Engineer: The surface to be covered is a helix and the neighbouring strands of UPF0102 protein A3D72_02225, from Candidatus Uhrbacteria. The binder is a 63-residue minibinder with three helices.

The target sequence: MSTRELGNLGERIAEAYLARKGYLILARQWKSPLGEIDLVAEKDQQIVIIEVKTRWSDAFGHPEEAVNADKRKRLARLSELYLRSAGFIDRPCRIDVLGIRMDDVKRIARVRHYQDILANQPFS

The starting binder: QSESPDEQVFRFLQAESQSLSPAKRAEFRRVFRRFKRAVREDEGDSDDADPYFANLIFILMAD

Predicted complex (target, then binder):
Amino acid sequence: MSTRELGNLGERIAEAYLARKGYLILARQWKSPLGEIDLVAEKDQQIVIIEVKTRWSDAFGHPEEAVNADKRKRLARLSELYLRSAGFIDRPCRIDVLGIRMDDVKRIARVRHYQDILANQPFS
Amino acid sequence: QSESPDEQVFRFLQAESQSLSPAKRAEFRRVFRRFKRAVREDEGDSDDADPYFANLIFILMAD
Repeated sequence: MSTRELGNLGERIAEAYLARKGYLILARQWKSPLGEIDLVAEKDQQIVIIEVKTRWSDAFGHPEEAVNADKRKRLARLSELYLRSAGFIDRPCRIDVLGIRMDDVKRIARVRHYQDILANQPFS
Repeated sequence: QSESPDEQVFRFLQAESQSLSPAKRAEFRRVFRRFKRAVREDEGDSDDADPYFANLIFILMAD
């Protein structure tokens, strides 16, 4: 399976996972001139911007470690653009990472949901 | 009419399994049956179903 095919399937799996957890999916692969959001959902009247990361695991890092300061700023700008475009400008909003790690040796997958990643890494 | 979120997930997983080899599809079916049972018994608060879902993801995504 190619890297692109793996990422596309991972996004569909993330959508199904979130739906099971009570999220209402509002948008998939939302495109703008500033970039793309993998998923947008709503839970408890909050808008949730979701970045999906899918990897084969020989690595030790967690998916939130792959979202550096530049990526965090870009996601924050994309979320503002989405909120304005969709008419949700005064809605509470957060950005989450949903990581899917595959370990072929142990034959396991792990789904980890890192909520509100900007709250733990304020802009400075 | 509208399906429940759980039934939508079941339909999605079954559709994705259509591309699996026969051996992988057989493995998928065994885990999928357990997943459906766990979801139904858990009444939608599904931490008990999460290991089965993760295994189904592995089967779908591993070559």

Analyst: Every structure and outcome here is computed, and none is confirmed by experiment. Each variant is compared with the parent, the best design so far. The starting binder has no reliable predicted position on the target.

Engineer: After Asp6→Pro and Glu7→Gln in the binder, does binding go down?

Analyst: Yes, predicted binding goes down. Both remove negative charge from helix 1, but neither design docks reliably, so contacts cannot explain it.

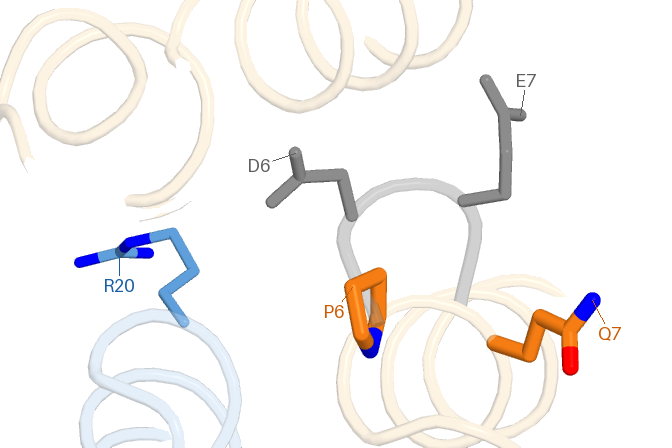
Asp6→Pro and Glu7→Gln near target Arg20, with old side chains gray, new ones orange and target residues blue. In every panel, a dashed line is a polar contact in that particular model; the text goes by what most predictions agree on, which may be fewer bonds.

Engineer: Does Asp6→Pro with Met61→Phe improve recognition of the target?

Analyst: No, modelled recognition worsens. With proline in helix 1 and a new ring in helix 3, the binder's placement remains uncertain.

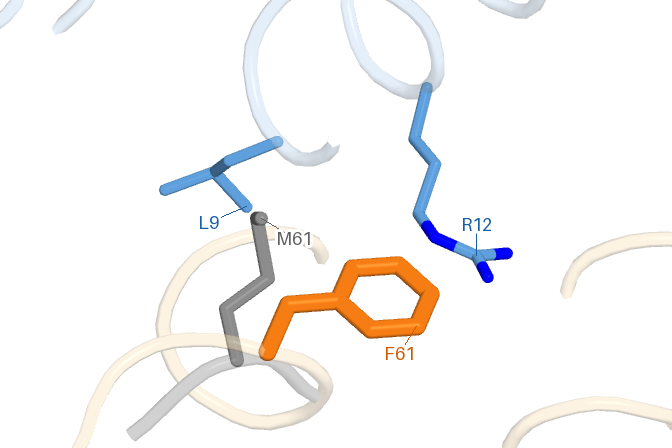
Met61→Phe near target Leu9 and Arg12, with the parent overlaid on the variant's pose.

Engineer: Will Glu16→Ala, Gly44→Phe, Ala54→Leu and Phe58→Val let the binder engage more strongly?

Analyst: No, less strongly, by prediction. The changes span helix 1, a loop and helix 3, and give no dependable interface to interpret.

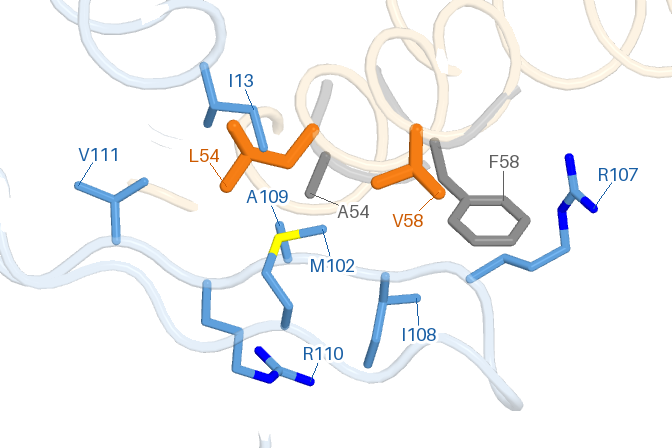
Phe58→Val and Ala54→Leu near target Ile13, Ile108 and Val111, with the parent overlaid on the variant's pose.

Engineer: Is Glu27→Asp with Met61→Phe likely to strengthen binding?

Analyst: No, it is predicted to weaken it. Pairing the helix 3 ring with a shorter acid in helix 2 leaves the docking unresolved.

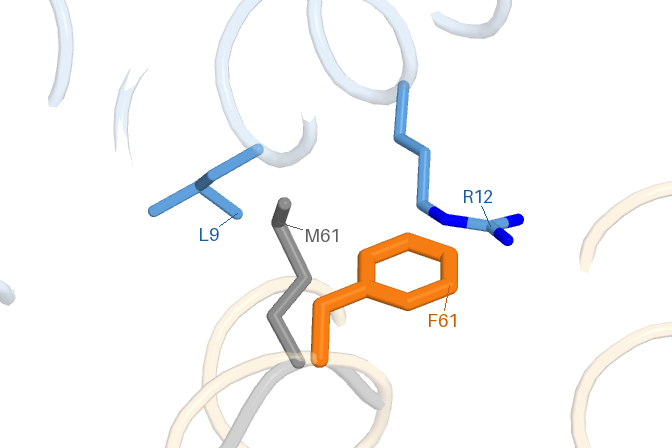
Met61→Phe beside target Leu9 and Arg12, with the parent superimposed on the variant.

Engineer: What would you anticipate from Glu27→Lys, Ala49→Tyr and Asp63→Tyr?

Analyst: A decline in predicted binding. Reversing a helix 2 charge and adding tyrosines to helix 3 and the tail yields no settled placement.

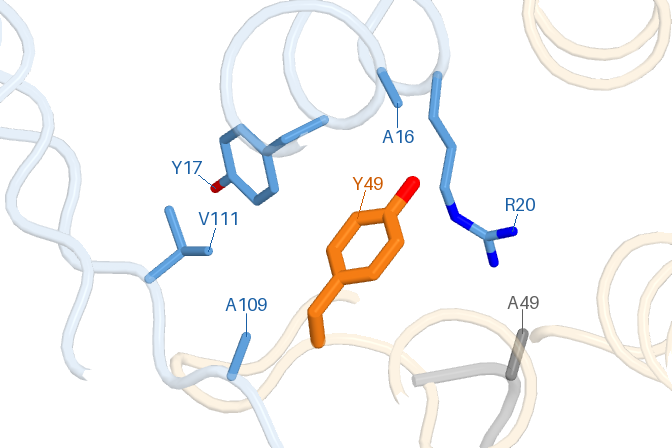
Ala49→Tyr near target Ala16, Tyr17 and Arg20, with the parent superimposed on the variant.

Engineer: After Glu16→Ile, Phe35→Gln and Phe53→Met, does binding drop?

Analyst: Yes, computed binding drops. Each helix takes a change, again without trustworthy contacts to explain the result. The starting binder is still the parent.

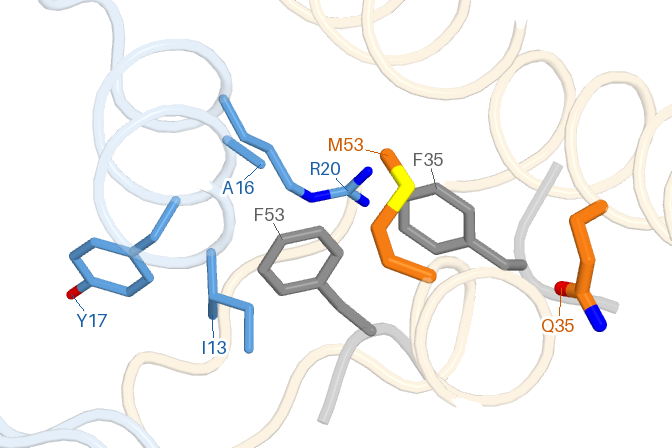
Phe53→Met and Phe35→Gln with target Ile13, Ala16, Tyr17 and Arg20.

Engineer: Do Pro51→Thr, Ala54→Val and Met61→Phe improve recognition?

Analyst: Yes, predicted recognition improves, and this becomes the parent. Helix 3, which holds all three changes, now has a defined place. Its Val54 packs against target Ile13, Ala109 and Val111, Phe61 lies on target Arg12, and Thr51 grazes target Ala109 and Arg110.

Valine plausibly fills a hydrophobic patch between the target's helix and strand, and removing proline may steady helix 3. No change is isolated, and Phe61 also appears in losing variants, so the credit goes to the set.

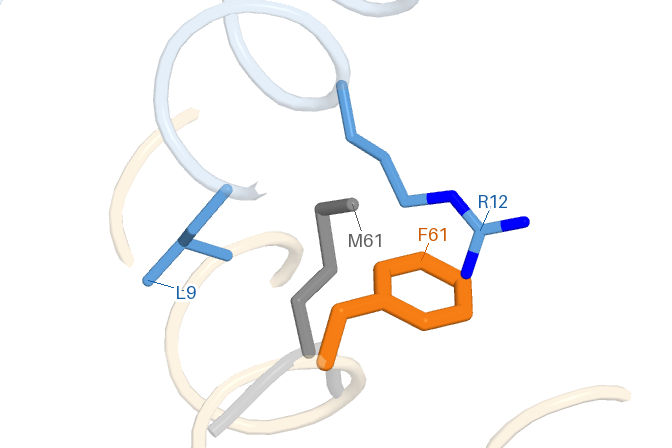
Met61→Phe with target Leu9 and Arg12, the parent overlaid on the variant's pose.

Engineer: Will Glu27→Asp and Gly44→Ser make the binder engage more strongly?

Analyst: Yes, more strongly in the prediction, and both carry forward. In the binder's loop, Gly44 has no lasting contact, whereas Ser44 makes a backbone hydrogen bond to target Arg20. Shortening binder residue 27 loses a glancing touch with target Arg107. The loop bond is a plausible cause, though the changes come together.

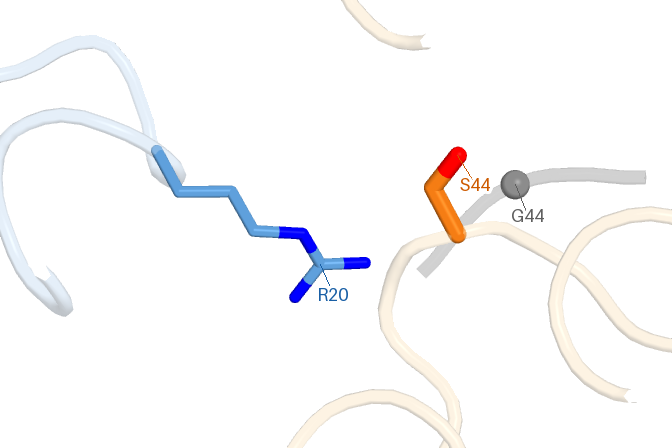
Gly44→Ser with target Arg20.

Engineer: Are Phe35→Tyr, Asp50→Ser and Asp63→Arg likely to strengthen binding?

Analyst: No, they are predicted to weaken it greatly, and reliable docking is lost. In the parent, Asp50 of helix 3 rests on target Tyr17 and forms salt bridges with target Arg20 and Lys21. Binder Phe35 packs against that same arginine, while Asp63 only brushes target Arg107. Serine cannot supply the charge that suits this basic patch, which may explain much of the loss.

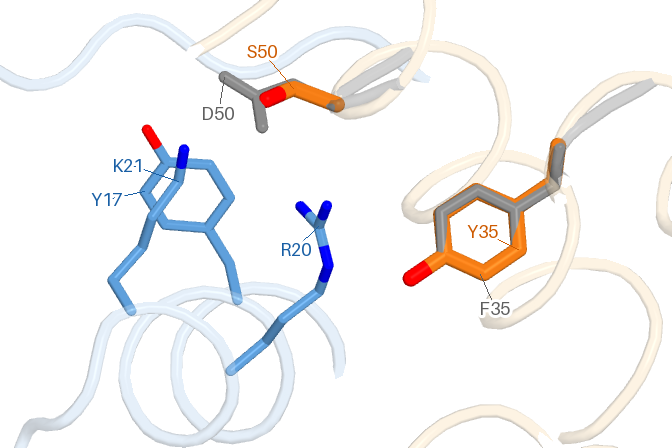
Asp50→Ser and Phe35→Tyr near target Tyr17, Arg20 and Lys21, with the variant overlaid on the parent's pose.

Engineer: What would you expect from Asp50→Asn, Phe53→Tyr and Phe58→Trp?

Analyst: A decline in modelled binding. All sit in helix 3. Asn50 stays on target Tyr17 but trades the salt bridges to Arg20 and Lys21 for hydrogen bonds. Tyr53 keeps target Ala16 and Arg20 but loses Tyr17. Trp58 reaches beyond target Leu9, Arg107 and Ile108 to residues including Trp56 and Met102.

Elsewhere, binder Ser44 gains a hydrogen bond to target Arg20, and binder Asn55 stops packing against target Ile108. The lost charge pairing may outweigh the broader contact.

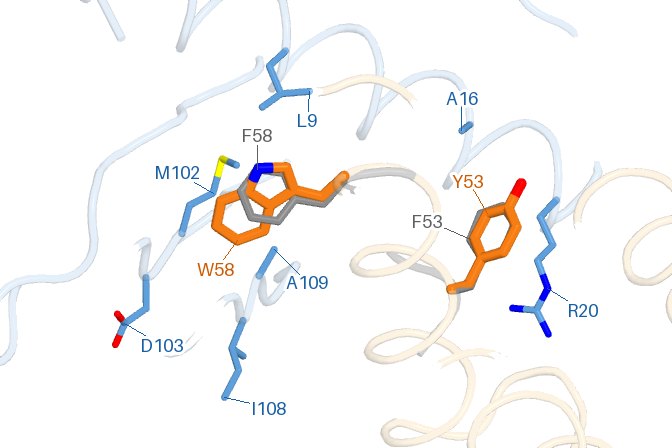
Phe58→Trp and Phe53→Tyr with target Leu9, Ala16, Arg20, Met102 and Ile108.

Engineer: After Lys24→Asp, Val31→Ala and Asn55→Thr, does binding go down?

Analyst: No, predicted binding goes up instead, giving a new parent. In helix 2, Asp24 forms a salt bridge with target Arg107, where lysine has no stable contact and carries a like charge. Binder residue 31 stays off the interface.

In helix 3, Thr55 preserves asparagine's packing against target Ile108 and its hydrogen bond to the backbone of target Ala109. Binder Val54 also gains target Arg110, and binder Phe58 gains target Trp56 and Ala109. Both charge matching and closer packing may contribute.

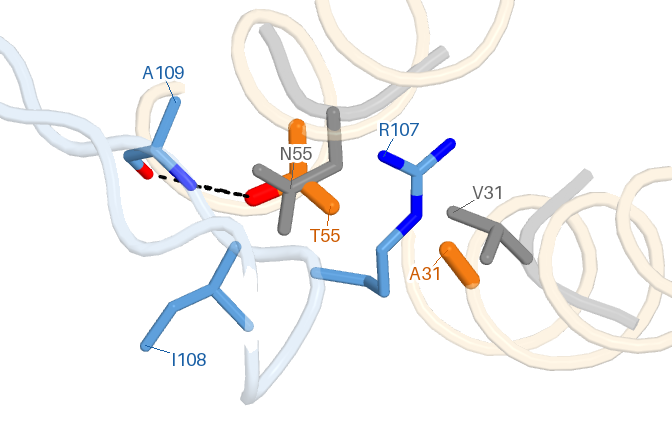
Asn55→Thr and Val31→Ala with target Arg107, Ile108 and Ala109.

Engineer: Does Asp6→Pro with Ile57→Ala confer better recognition?

Analyst: No, computed recognition worsens sharply. Ile57 in helix 3 covers target Ile13 and Ala16, but alanine reaches only Ile13. Binder residue 6 has no stable contact either way. Although binder Phe61 gains target Ile13, the binder loses Asp24's bridge to target Arg107, along with Phe35's packing and Ser44's backbone bond at target Arg20. A gap in the hydrophobic centre may loosen the edges, though proline could also contribute.

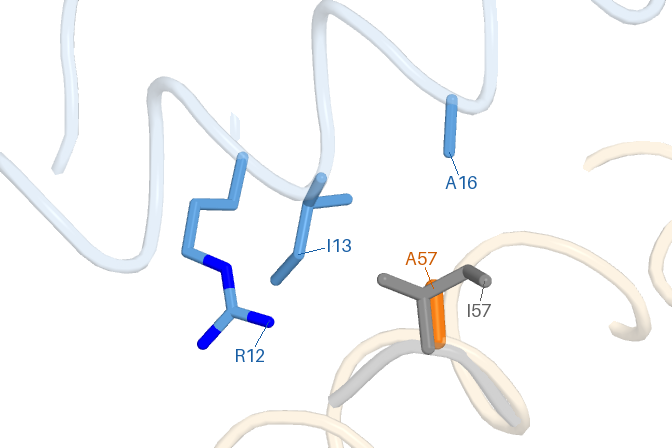
Ile57→Ala with target Arg12, Ile13 and Ala16.

Engineer: Will Ser2→Pro, Glu7→Gln, Ser17→Ala and Ala38→Leu let it engage more strongly?

Analyst: Yes, it is expected to engage more strongly, and all four are kept. They lie in the opening loop and helices 1 and 2, and none holds onto the target before or after, so their contacts do not explain the gain. They might support the binder's own fold.

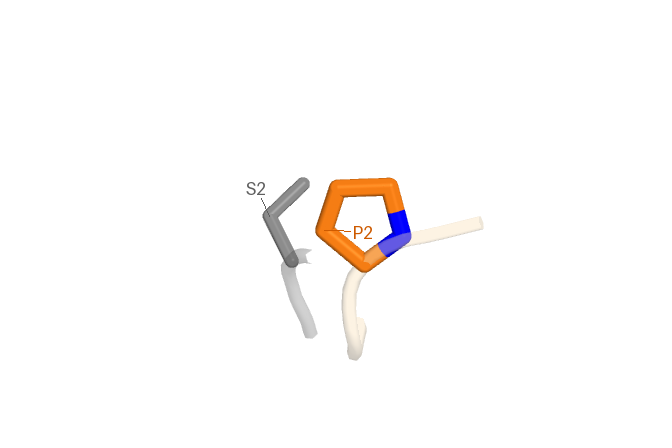
Ser2→Pro, with no target residue near enough to draw.

Engineer: Is Asp6→Pro with Val9→Gly likely to strengthen binding?

Analyst: No, the prediction is weaker binding. In this parent Asp6 forms a salt bridge with target Arg20, which proline loses, and binder Phe53 also comes off target Tyr17. Binder residue 9 has no lasting target contact in either form, but flexible glycine may destabilize helix 1.

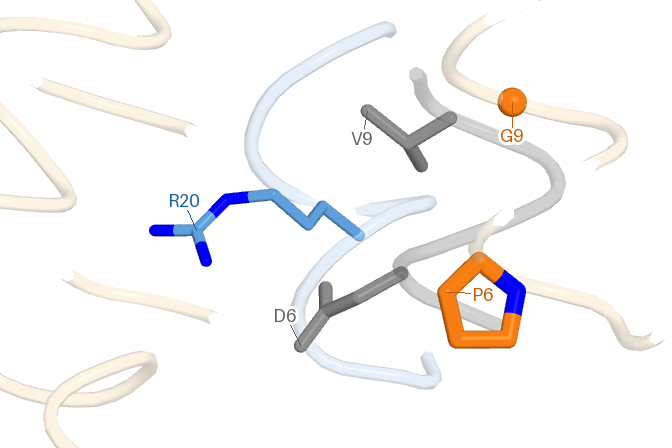
Asp6→Pro and Val9→Gly with target Arg20.

Engineer: What outcome would you anticipate for Arg40→Glu, Asp47→Glu and Ile57→Ala?

Analyst: A large decline in predicted binding. The binder shifts, and its residue 57 leaves target Ile13 and Ala16 to skim Leu9. Binder residues 40 and 47, in helices 2 and 3, stay off the interface. This again suggests that position 57 needs bulk, although the alanine never comes alone.

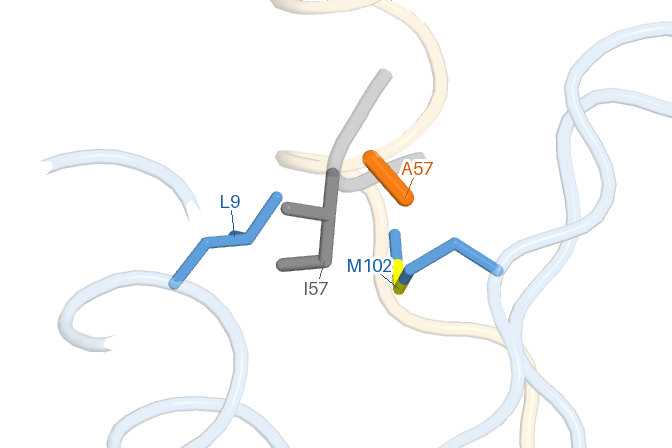
Ile57→Ala near target Leu9 and Met102, with the parent overlaid on the variant's pose.

Engineer: After Thr51→Glu, Val54→Leu, Ile57→Pro and Phe61→Met, does binding fall?

Analyst: Yes, modelled binding falls steeply, and no dependable placement remains. These changes rewrite the face of helix 3 that meets the target's Arg12, Ile13, Ala16, Tyr17 and strand from Ile108 to Val111. Proline may break the helix, leucine may crowd valine's niche, and glutamate puts charge beside target Ile108. Their effects cannot be separated.

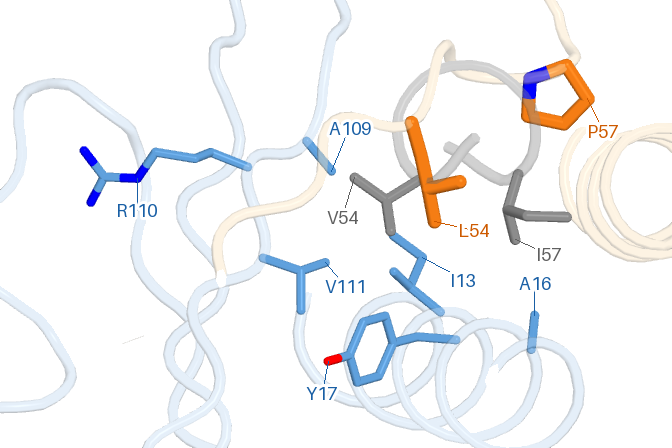
Val54→Leu and Ile57→Pro with target Ile13, Ala16, Tyr17 and Val111.

Engineer: Does Asp6→Pro with Leu56→Ala improve recognition?

Analyst: No, predicted recognition becomes much worse. Binder Asp6's salt bridge to target Arg20 disappears. Residue 56 in helix 3 has no stable target contact as leucine or alanine, so any harm there may come through the binder's internal packing.

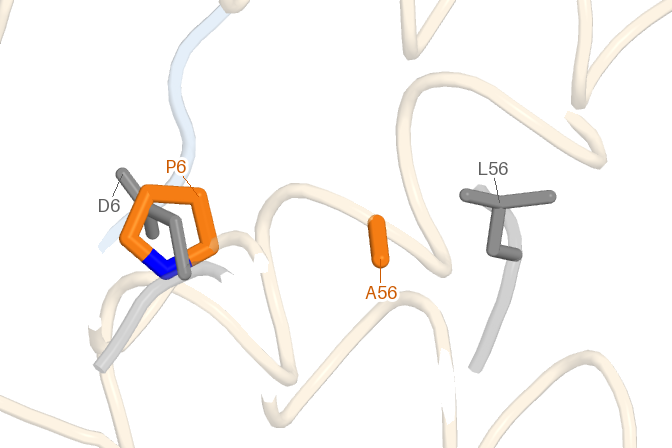
Asp6→Pro and Leu56→Ala, with the parent overlaid on the variant's pose and no target residue near enough to draw.

Engineer: Which design comes out best overall?

Analyst: The current parent, with a confidently modelled interface and far better predicted binding than the start. It carries Ser2→Pro, Glu7→Gln, Ser17→Ala, Lys24→Asp, Glu27→Asp, Val31→Ala, Ala38→Leu, Gly44→Ser, Pro51→Thr, Ala54→Val, Asn55→Thr and Met61→Phe.

Its sequence: QPESPDQQVFRFLQAEAQSLSPADRADFRRAFRRFKRLVREDESDSDDADTYFVTLIFILFAD

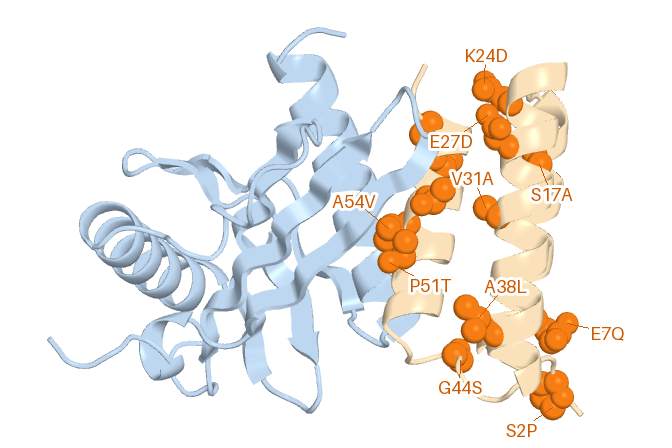
The whole final complex, with the target pale blue, the binder pale orange and side chains that differ from the start as orange spheres.

Engineer: What does this target want from a binder?

Analyst: The predictions favor a hydrophobic face on helix 3. Compact Val54 sits among target Ile13, Tyr17 and Val111, and bulkier Ile57 covers target Ile13 and Ala16. Binder phenylalanines flank them: 53 on target Ala16, Tyr17 and Arg20, 58 among target Leu9, Met102 and Ile108, and 61 on target Arg12. Binder Thr51 and Thr55 rest on target Ile108, with Thr55 bonding to the strand's backbone.

Around that centre, they favor acids facing the target's basic residues. Binder Asp50 pairs with target Arg20 and Lys21, binder Asp6 with Arg20, binder Asp45 with Lys21, and binder Asp24 and Asp27 with target Arg107. The binder's aromatic Phe35 and polar Ser44 also hold target Arg20.

Since the changes all come in groups, single-position rules are inferences. Within that limit, the predictions favor keeping the binder's charge at 50 and bulk at 56 and 57, and avoiding leucine at 54, glycine at 9 and proline at 6 or 57.